The target was endoribonuclease YbeY from a candidate division WOR-3 bacterium. Its binding site spanned a set of strands and the neighbouring helices and loops, where aromatic and aliphatic side chains lay among charged groups and accessible backbone.

Target sequence: MLSARRWFQESFTPTKTRGIMGSPNRRNKLQLCIFGTRDRRLKQEISRLLHRLQPVITPRLPPGEINIIFVSNRKITELNRRFLGRNRPTDVLSFPLTQVRTGPGCGWVVGEIYISREQARLQAKAAGIRLHTELLQLVRHGLLHLAGFSHREMNRLP

The starting design was a 65-residue minibinder with three helices: MTEEEFKALSPEDQKKFLELMKLAMEIFKEVVANDDEMSEEEARRLINSLLYIALRNFMKKLAQQ

Co-folded model of the target and the binder:
Amino acid sequence: MLSARRWFQESFTPTKTRGIMGSPNRRNKLQLCIFGTRDRRLKQEISRLLHRLQPVITPRLPPGEINIIFVSNRKITELNRRFLGRNRPTDVLSFPLTQVRTGPGCGWVVGEIYISREQARLQAKAAGIRLHTELLQLVRHGLLHLAGFSHREMNRLP
Amino acid sequence: MTEEEFKALSPEDQKKFLELMKLAMEIFKEVVANDDEMSEEEARRLINSLLYIALRNFMKKLAQQ
Repeated sequence: MLSARRWFQESFTPTKTRGIMGSPNRRNKLQLCIFGTRDRRLKQEISRLLHRLQPVITPRLPPGEINIIFVSNRKITELNRRFLGRNRPTDVLSFPLTQVRTGPGCGWVVGEIYISREQARLQAKAAGIRLHTELLQLVRHGLLHLAGFSHREMNRLP
Repeated sequence: MTEEEFKALSPEDQKKFLELMKLAMEIFKEVVANDDEMSEEEARRLINSLLYIALRNFMKKLAQQ
């Protein structure tokens, strides 16, 4: 690992020019990276969810990558406490990121969504629904939140 | 953050910075352990974004002092 100084300079220096030369046919696209799960079917379901939401969220976000990260209740609680100052469990956290390159050859990271599998399992059981249904609802919520939709607006979307 | 900037922090702020970096690394390790198909490129992207979020949060709190 590079020193913290060098790592920060090399990882987070803004790109000076993106070379967008007014290509009239270029459409902004959002791509997913999904971490912290081995469940291929869940990954496929999340990808289909993004595809359905692309027309709604793409106009509100810069082009790039959205990271979805599955974590434990312990880690999401620590994230919530340490990064947001909220000392309580939560099921989903979203972090908007602007113009952040995460390494050589990587595009922009638009935002990150952290989801607690453990909290989702508890909520799915309590609601009498399947875990995958609950996880997809949390991913949807995170995606719409990144795009700037209010809770009320989210209830009116597909 | 530069080494010079880090050394200029109070001992309290140095501790807070290192704790946030440690948390980012702990989260990264947990995610990797539960993801057996992660490429080196994907791992680098994840750790870099985690460290960025931690640093951004630290710098924001520091600016509020």

Nothing here was measured: all structures and outcomes were computed predictions. Initially, binder helix 2 ran from target Arg82 and Phe83 toward Phe35, while helix 3 met target Trp7, Phe95, Leu97 and Glu112. Each round mutated the best design so far, called the baseline.

Round 1 scored L23M+N48A. Predicted verdict: a loss. On binder helix 2, Met23 kept leucine's contacts and added target Phe83, which binder Leu20 lost. On helix 3, Ala48 still touched target Trp7, but its methyl group could not make asparagine's hydrogen bonds to Trp7 and the Thr102 backbone. Those bonds plausibly mattered, though neither mutation was tested alone.

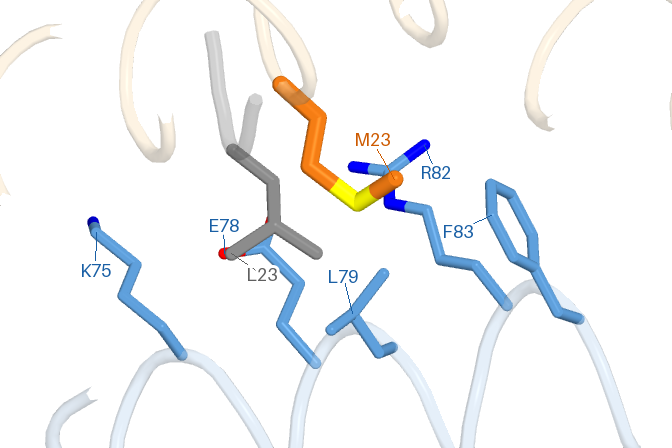
L23M near target Glu78, Arg82 and Phe83, with the old side chain gray, the new one orange and target residues blue. In every panel, a dashed line is a polar contact in that particular model; some don't hold up in repeat predictions, and the text doesn't count them.

When N34E+M38W was introduced in round 2, the predicted complex was far weaker. At the end of binder helix 2, position 34 stayed against target Gly36 but lost a backbone hydrogen bond with Thr37. In the following binder loop, tryptophan met target Phe35 just as methionine had. The added charge or bulk may have displaced this turn.

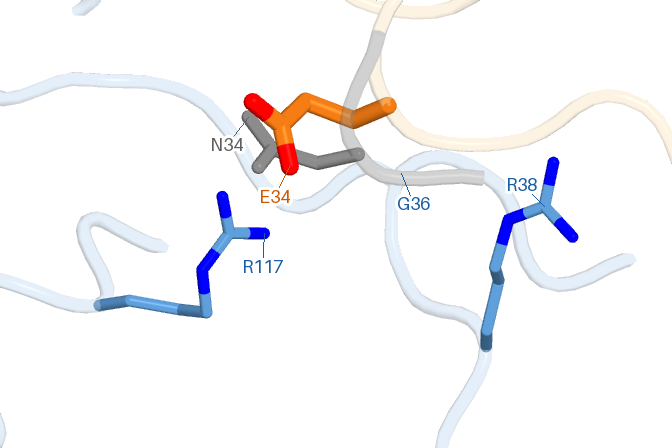
N34E beside target Gly36, Arg38 and Arg117.

Relative to the baseline, N48Y in round 3 greatly weakened the predicted association. The tyrosine reached target Ser11 and the loop from Thr102 to Pro104, but gave up the hydrogen bonds to Trp7 and Thr102. As with alanine, those bonds were gone, and touching more surface apparently could not replace a small, well-placed amide.

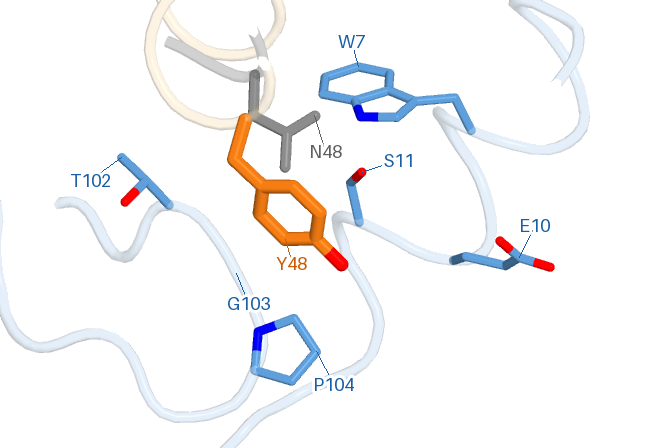
N48Y among target Trp7, Ser11, Thr102 and Pro104.

Round 4 scored D35R+A54L, and the predicted verdict was a large loss. In the binder loop, Arg35 traded a hydrogen bond to the target Gly36 backbone for contact with target Arg38, bringing like charges together. On helix 3, Leu54 touched target Phe83 as alanine had, while binder Leu20 and Leu23 left target Arg82. Repulsion, crowding or both could have contributed.

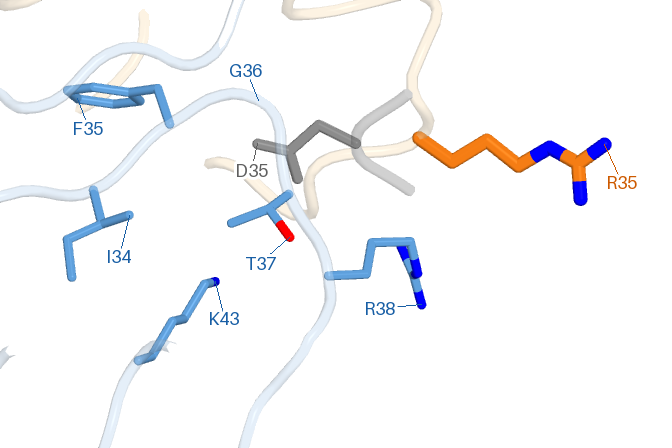
D35R near target Gly36, Thr37 and Arg38.

With E26Q+V31T on helix 2 in round 5, the modelled complex was much weaker. Binder Gln26 settled against target Lys75, which glutamate had only grazed, but carried no complementary charge. Binder Thr31 retained target Phe35 and lost Ile69. Threonine resembles valine in shape, yet its hydroxyl may have suited this hydrophobic patch poorly.

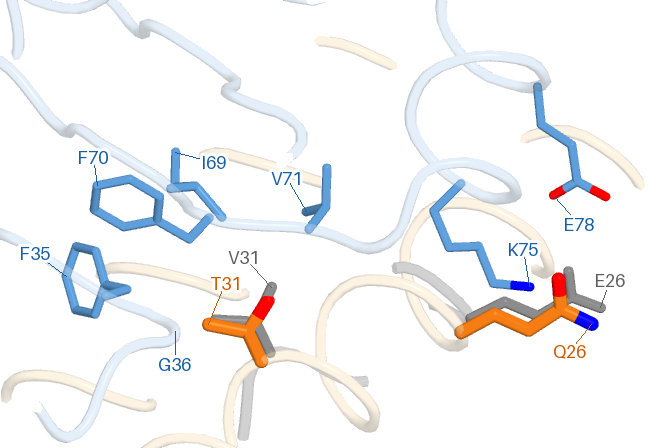
E26Q+V31T with target Phe35, Ile69 and Lys75.

In round 6, L51Y+I53N strengthened the predicted association over the baseline. Both positions sat on helix 3. Binder Tyr51 lay against target Trp7, as leucine had. Binder Asn53 kept isoleucine's contacts with target Phe95 and Leu97, lost Phe83, and gained a hydrogen bond to Glu112. Giving that carboxylate a partner may have helped, as may aromatic contact with the tryptophan. Both mutations were carried forward.

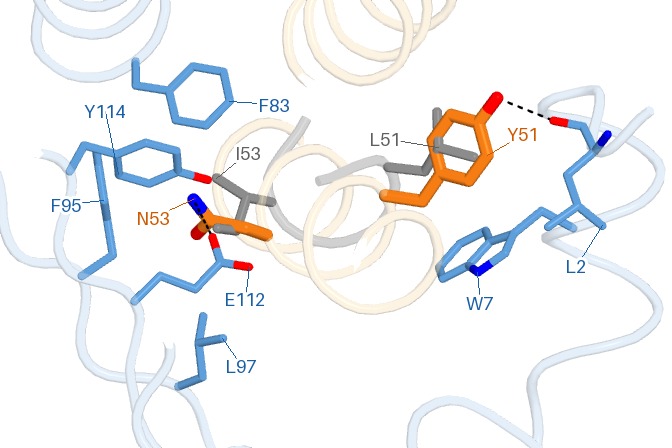
L51Y+I53N with target Trp7, Phe95, Leu97 and Glu112.

Round 7 scored L46I. Predicted verdict: neutral. Either isomer at this helix 3 position covered target Phe35 and Ile69, suggesting that the patch tolerated some variation in hydrophobic shape. Contacts shifted elsewhere without net benefit, and the baseline kept leucine.

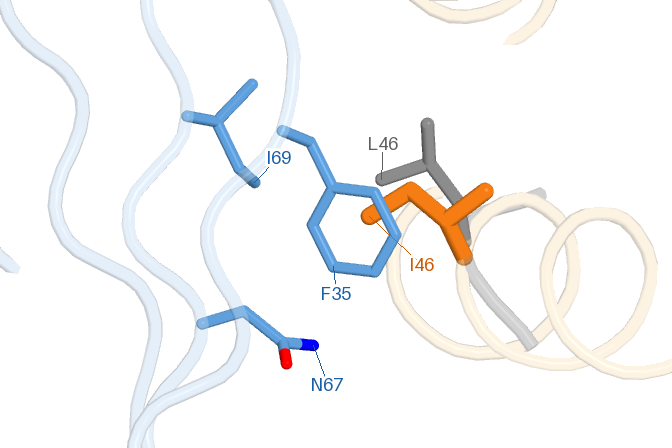
L46I beside target Phe35, Asn67 and Ile69.

When round 8 introduced E3R+N53A, the predicted complex was far weaker. On binder helix 1, Arg3 lost glutamate's salt bridge to target Arg5. Binder Ala53 could not hydrogen-bond to target Glu112, lost Phe95 and only brushed Leu97. An underfilled site was a plausible cause, though the charge reversal could also have cost something.

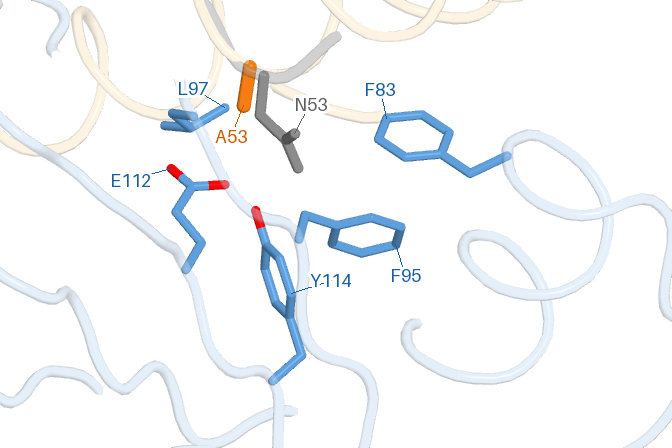
N53A among target Phe83, Phe95, Leu97 and Glu112.

Against the baseline, E30R+L46I in round 9 sharply weakened the predicted association. The variant could not be placed reliably, so its contacts were unknown. On helix 2, binder Glu30 had hydrogen-bonded to the side chain and backbone of target Ser72, beside Lys75. Since L46I alone had been neutral, E30R was the likely cause: it replaced a hydrogen-bond acceptor with a positive group near a lysine.

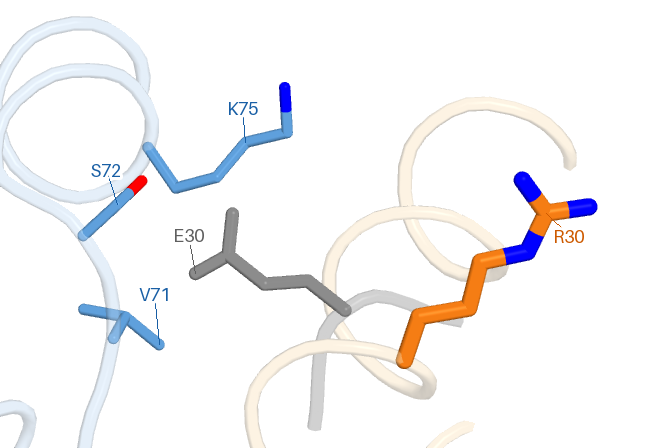
E30R, laid onto the earlier design's pose, near target Val71, Ser72 and Lys75.

Round 10 scored R45K+S49W on helix 3, and the computed verdict was a large loss. Again, no dependable binding arrangement emerged. Binder Arg45 had formed a salt bridge with target Glu65, and binder Ser49 had hydrogen-bonded to target Asn67 and Glu112. Lysine preserved the charge, so a bulky indole in a small polar site was the stronger suspect, although it was not tested separately.

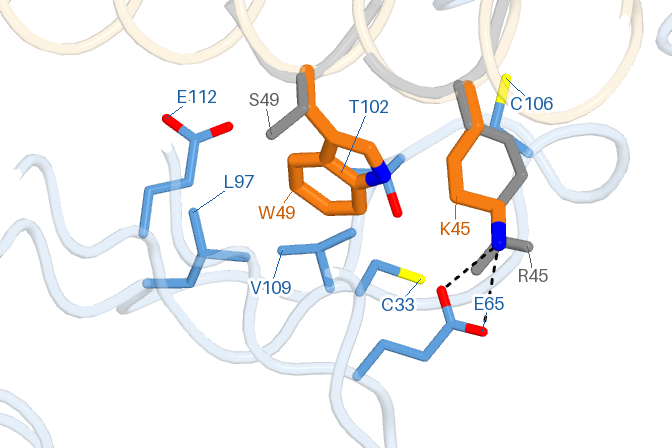
R45K+S49W near target Glu65, Cys106, Val109 and Glu112.

With E3A in round 11, the predicted complex was essentially no different, and the baseline stood. The salt bridge to target Arg5 disappeared, while binder Phe6 gained contact with that arginine. The bridge therefore seemed dispensable. This pointed toward N53A in round 8, without excluding a penalty specific to arginine at binder position 3.

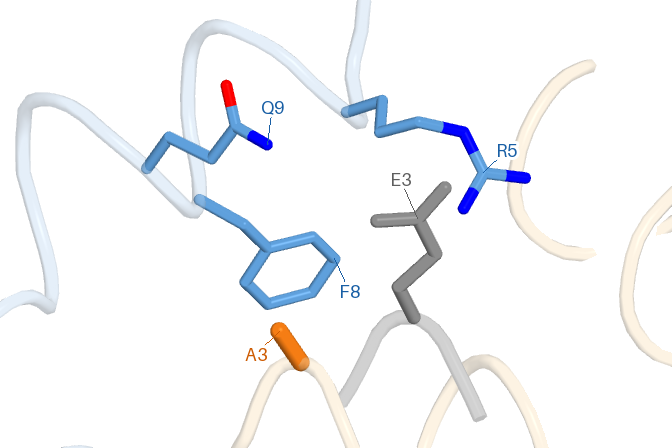
E3A beside target Arg5, Phe8 and Gln9.

Relative to the baseline, N57Q in round 12 strengthened the predicted association. On helix 3, glutamine touched the same target rings as asparagine, Phe83 and Phe95, while binder Leu23 and Lys61 gained contact with target Phe83. The extra methylene may have allowed a closer fit around that ring. The mutation joined the baseline.

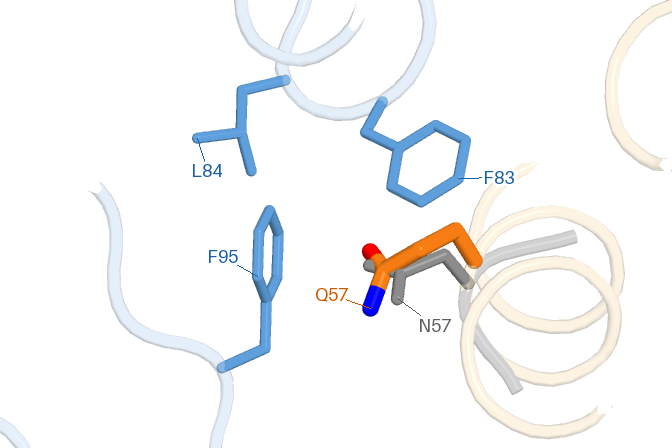
N57Q with target Phe83, Leu84 and Phe95.

Round 13 scored L50M+R56Q on helix 3. Predicted verdict: a gain. Binder Gln56 kept arginine's hydrogen bond to the target Pro96 backbone, added bonds to the backbone and side chain of Thr98, and rested against Leu97. Binder Met50 retained a backbone hydrogen bond to target Glu112 but lost Tyr114. The amide's richer network was the more evident explanation, though the effects were not separated. Both mutations were retained.

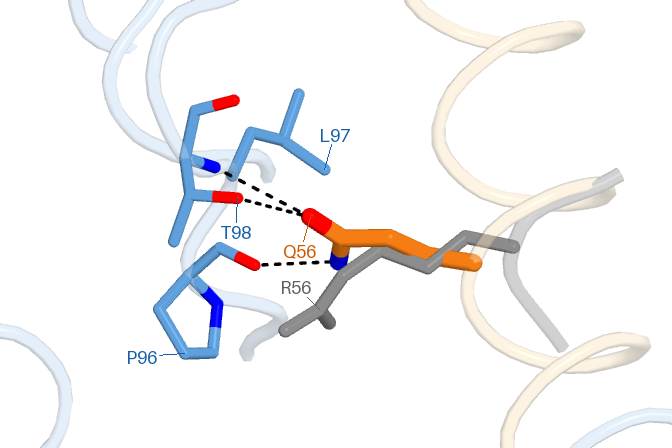
R56Q alongside target Pro96, Leu97 and Thr98.

When M25E was introduced in round 14, the modelled complex was about as tight as before. On helix 2, methionine had lacked a consistent target partner, whereas glutamate hydrogen-bonded to the target Ala4 backbone. The new bond may only have repaid the cost of shedding water. The baseline kept methionine.

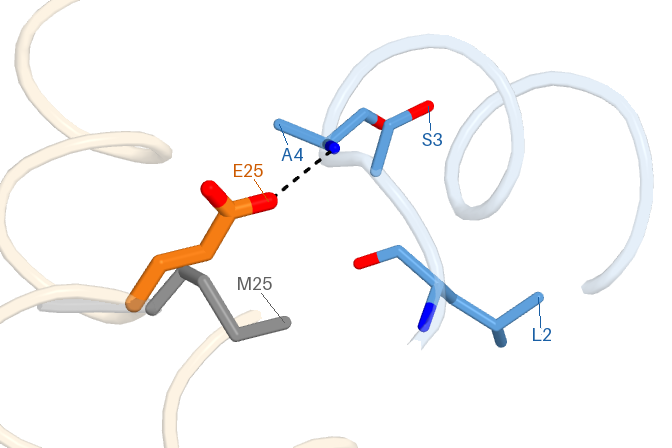
M25E near target Leu2, Ser3 and Ala4.

In round 15, I27V+R45L left the predicted association about level with the baseline. On helix 2, the smaller Val27 still reached target Lys75 and Leu79. Binder Leu45 lost the salt bridge to target Glu65 and contact with Cys106. Either these mattered little, or other changes compensated, such as binder Met50 reaching target Tyr114. Neither mutation was kept.

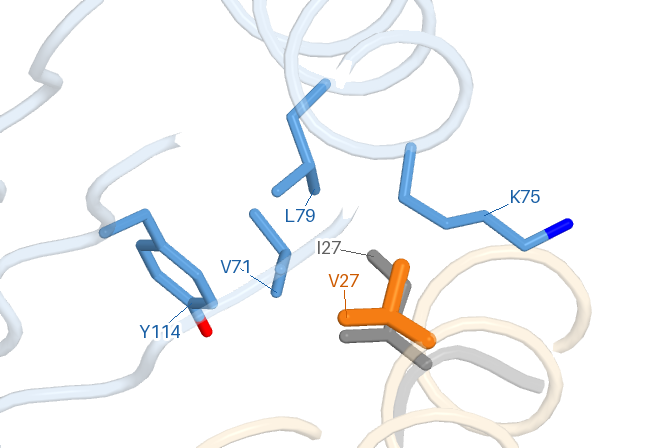
I27V among target Val71, Lys75, Leu79 and Tyr114.

Round 16 scored K61I, and the predicted verdict was neutral. Near the end of helix 3, lysine had hydrogen-bonded to the target Arg82 backbone and touched Phe83, whereas isoleucine only skimmed both. Those contacts apparently contributed little, and the baseline stayed unchanged.

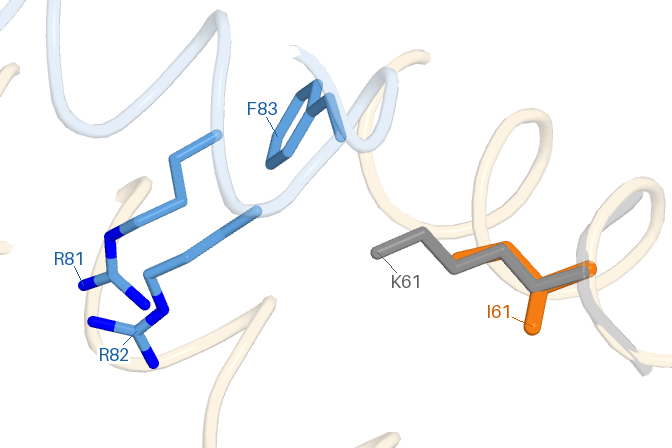
K61I beside target Arg81, Arg82 and Phe83.

The best design came from round 13 and carried L50M+L51Y+I53N+R56Q+N57Q. It was predicted to bind far better than the start, with a confidently modelled interface.

Final sequence: MTEEEFKALSPEDQKKFLELMKLAMEIFKEVVANDDEMSEEEARRLINSMYYNALQQFMKKLAQQ

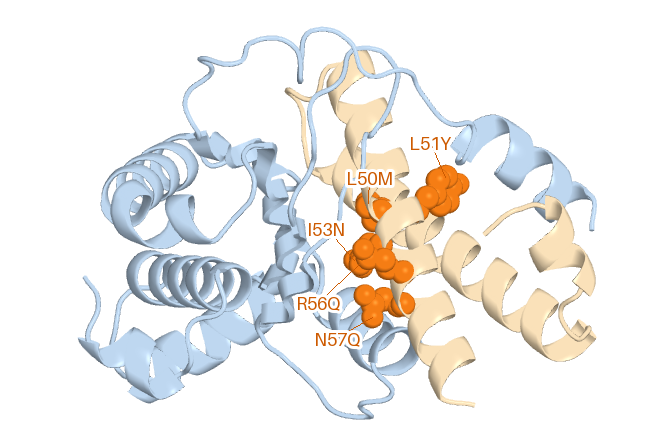
The whole final complex, with the target pale blue, the binder pale orange and side chains differing from the start as orange spheres.

Overall, the predictions favored neutral polar side chains of suitable length along binder helix 3: Asn48 at the target Thr102 backbone, Ser49 and Asn53 at target Glu112, Gln56 at target Pro96 and Thr98, and Gln57 against target Phe83 and Phe95. Of these, only positions 48 and 57 were tested singly. The favored design also placed binder Val31 and Leu46 over target Phe35 and Ile69, binder Leu20 and Leu23 around target Phe83, and binder Tyr51 against target Trp7, with the acidic binder Glu30 anchoring helix 2 at target Ser72.

The predictions disfavored tyrosine at binder position 48 and, on evidence from paired mutations, arginine at 30 or 35, alanine at 48 or 53, threonine at 31, and extra bulk at 38, 49 or 54. Charged contacts from binder positions 3, 45 and 61 appeared replaceable. What the models favored most was preserving hydrophobic cover while fitting compact hydrogen-bonding groups to the target's backbone and polar side chains.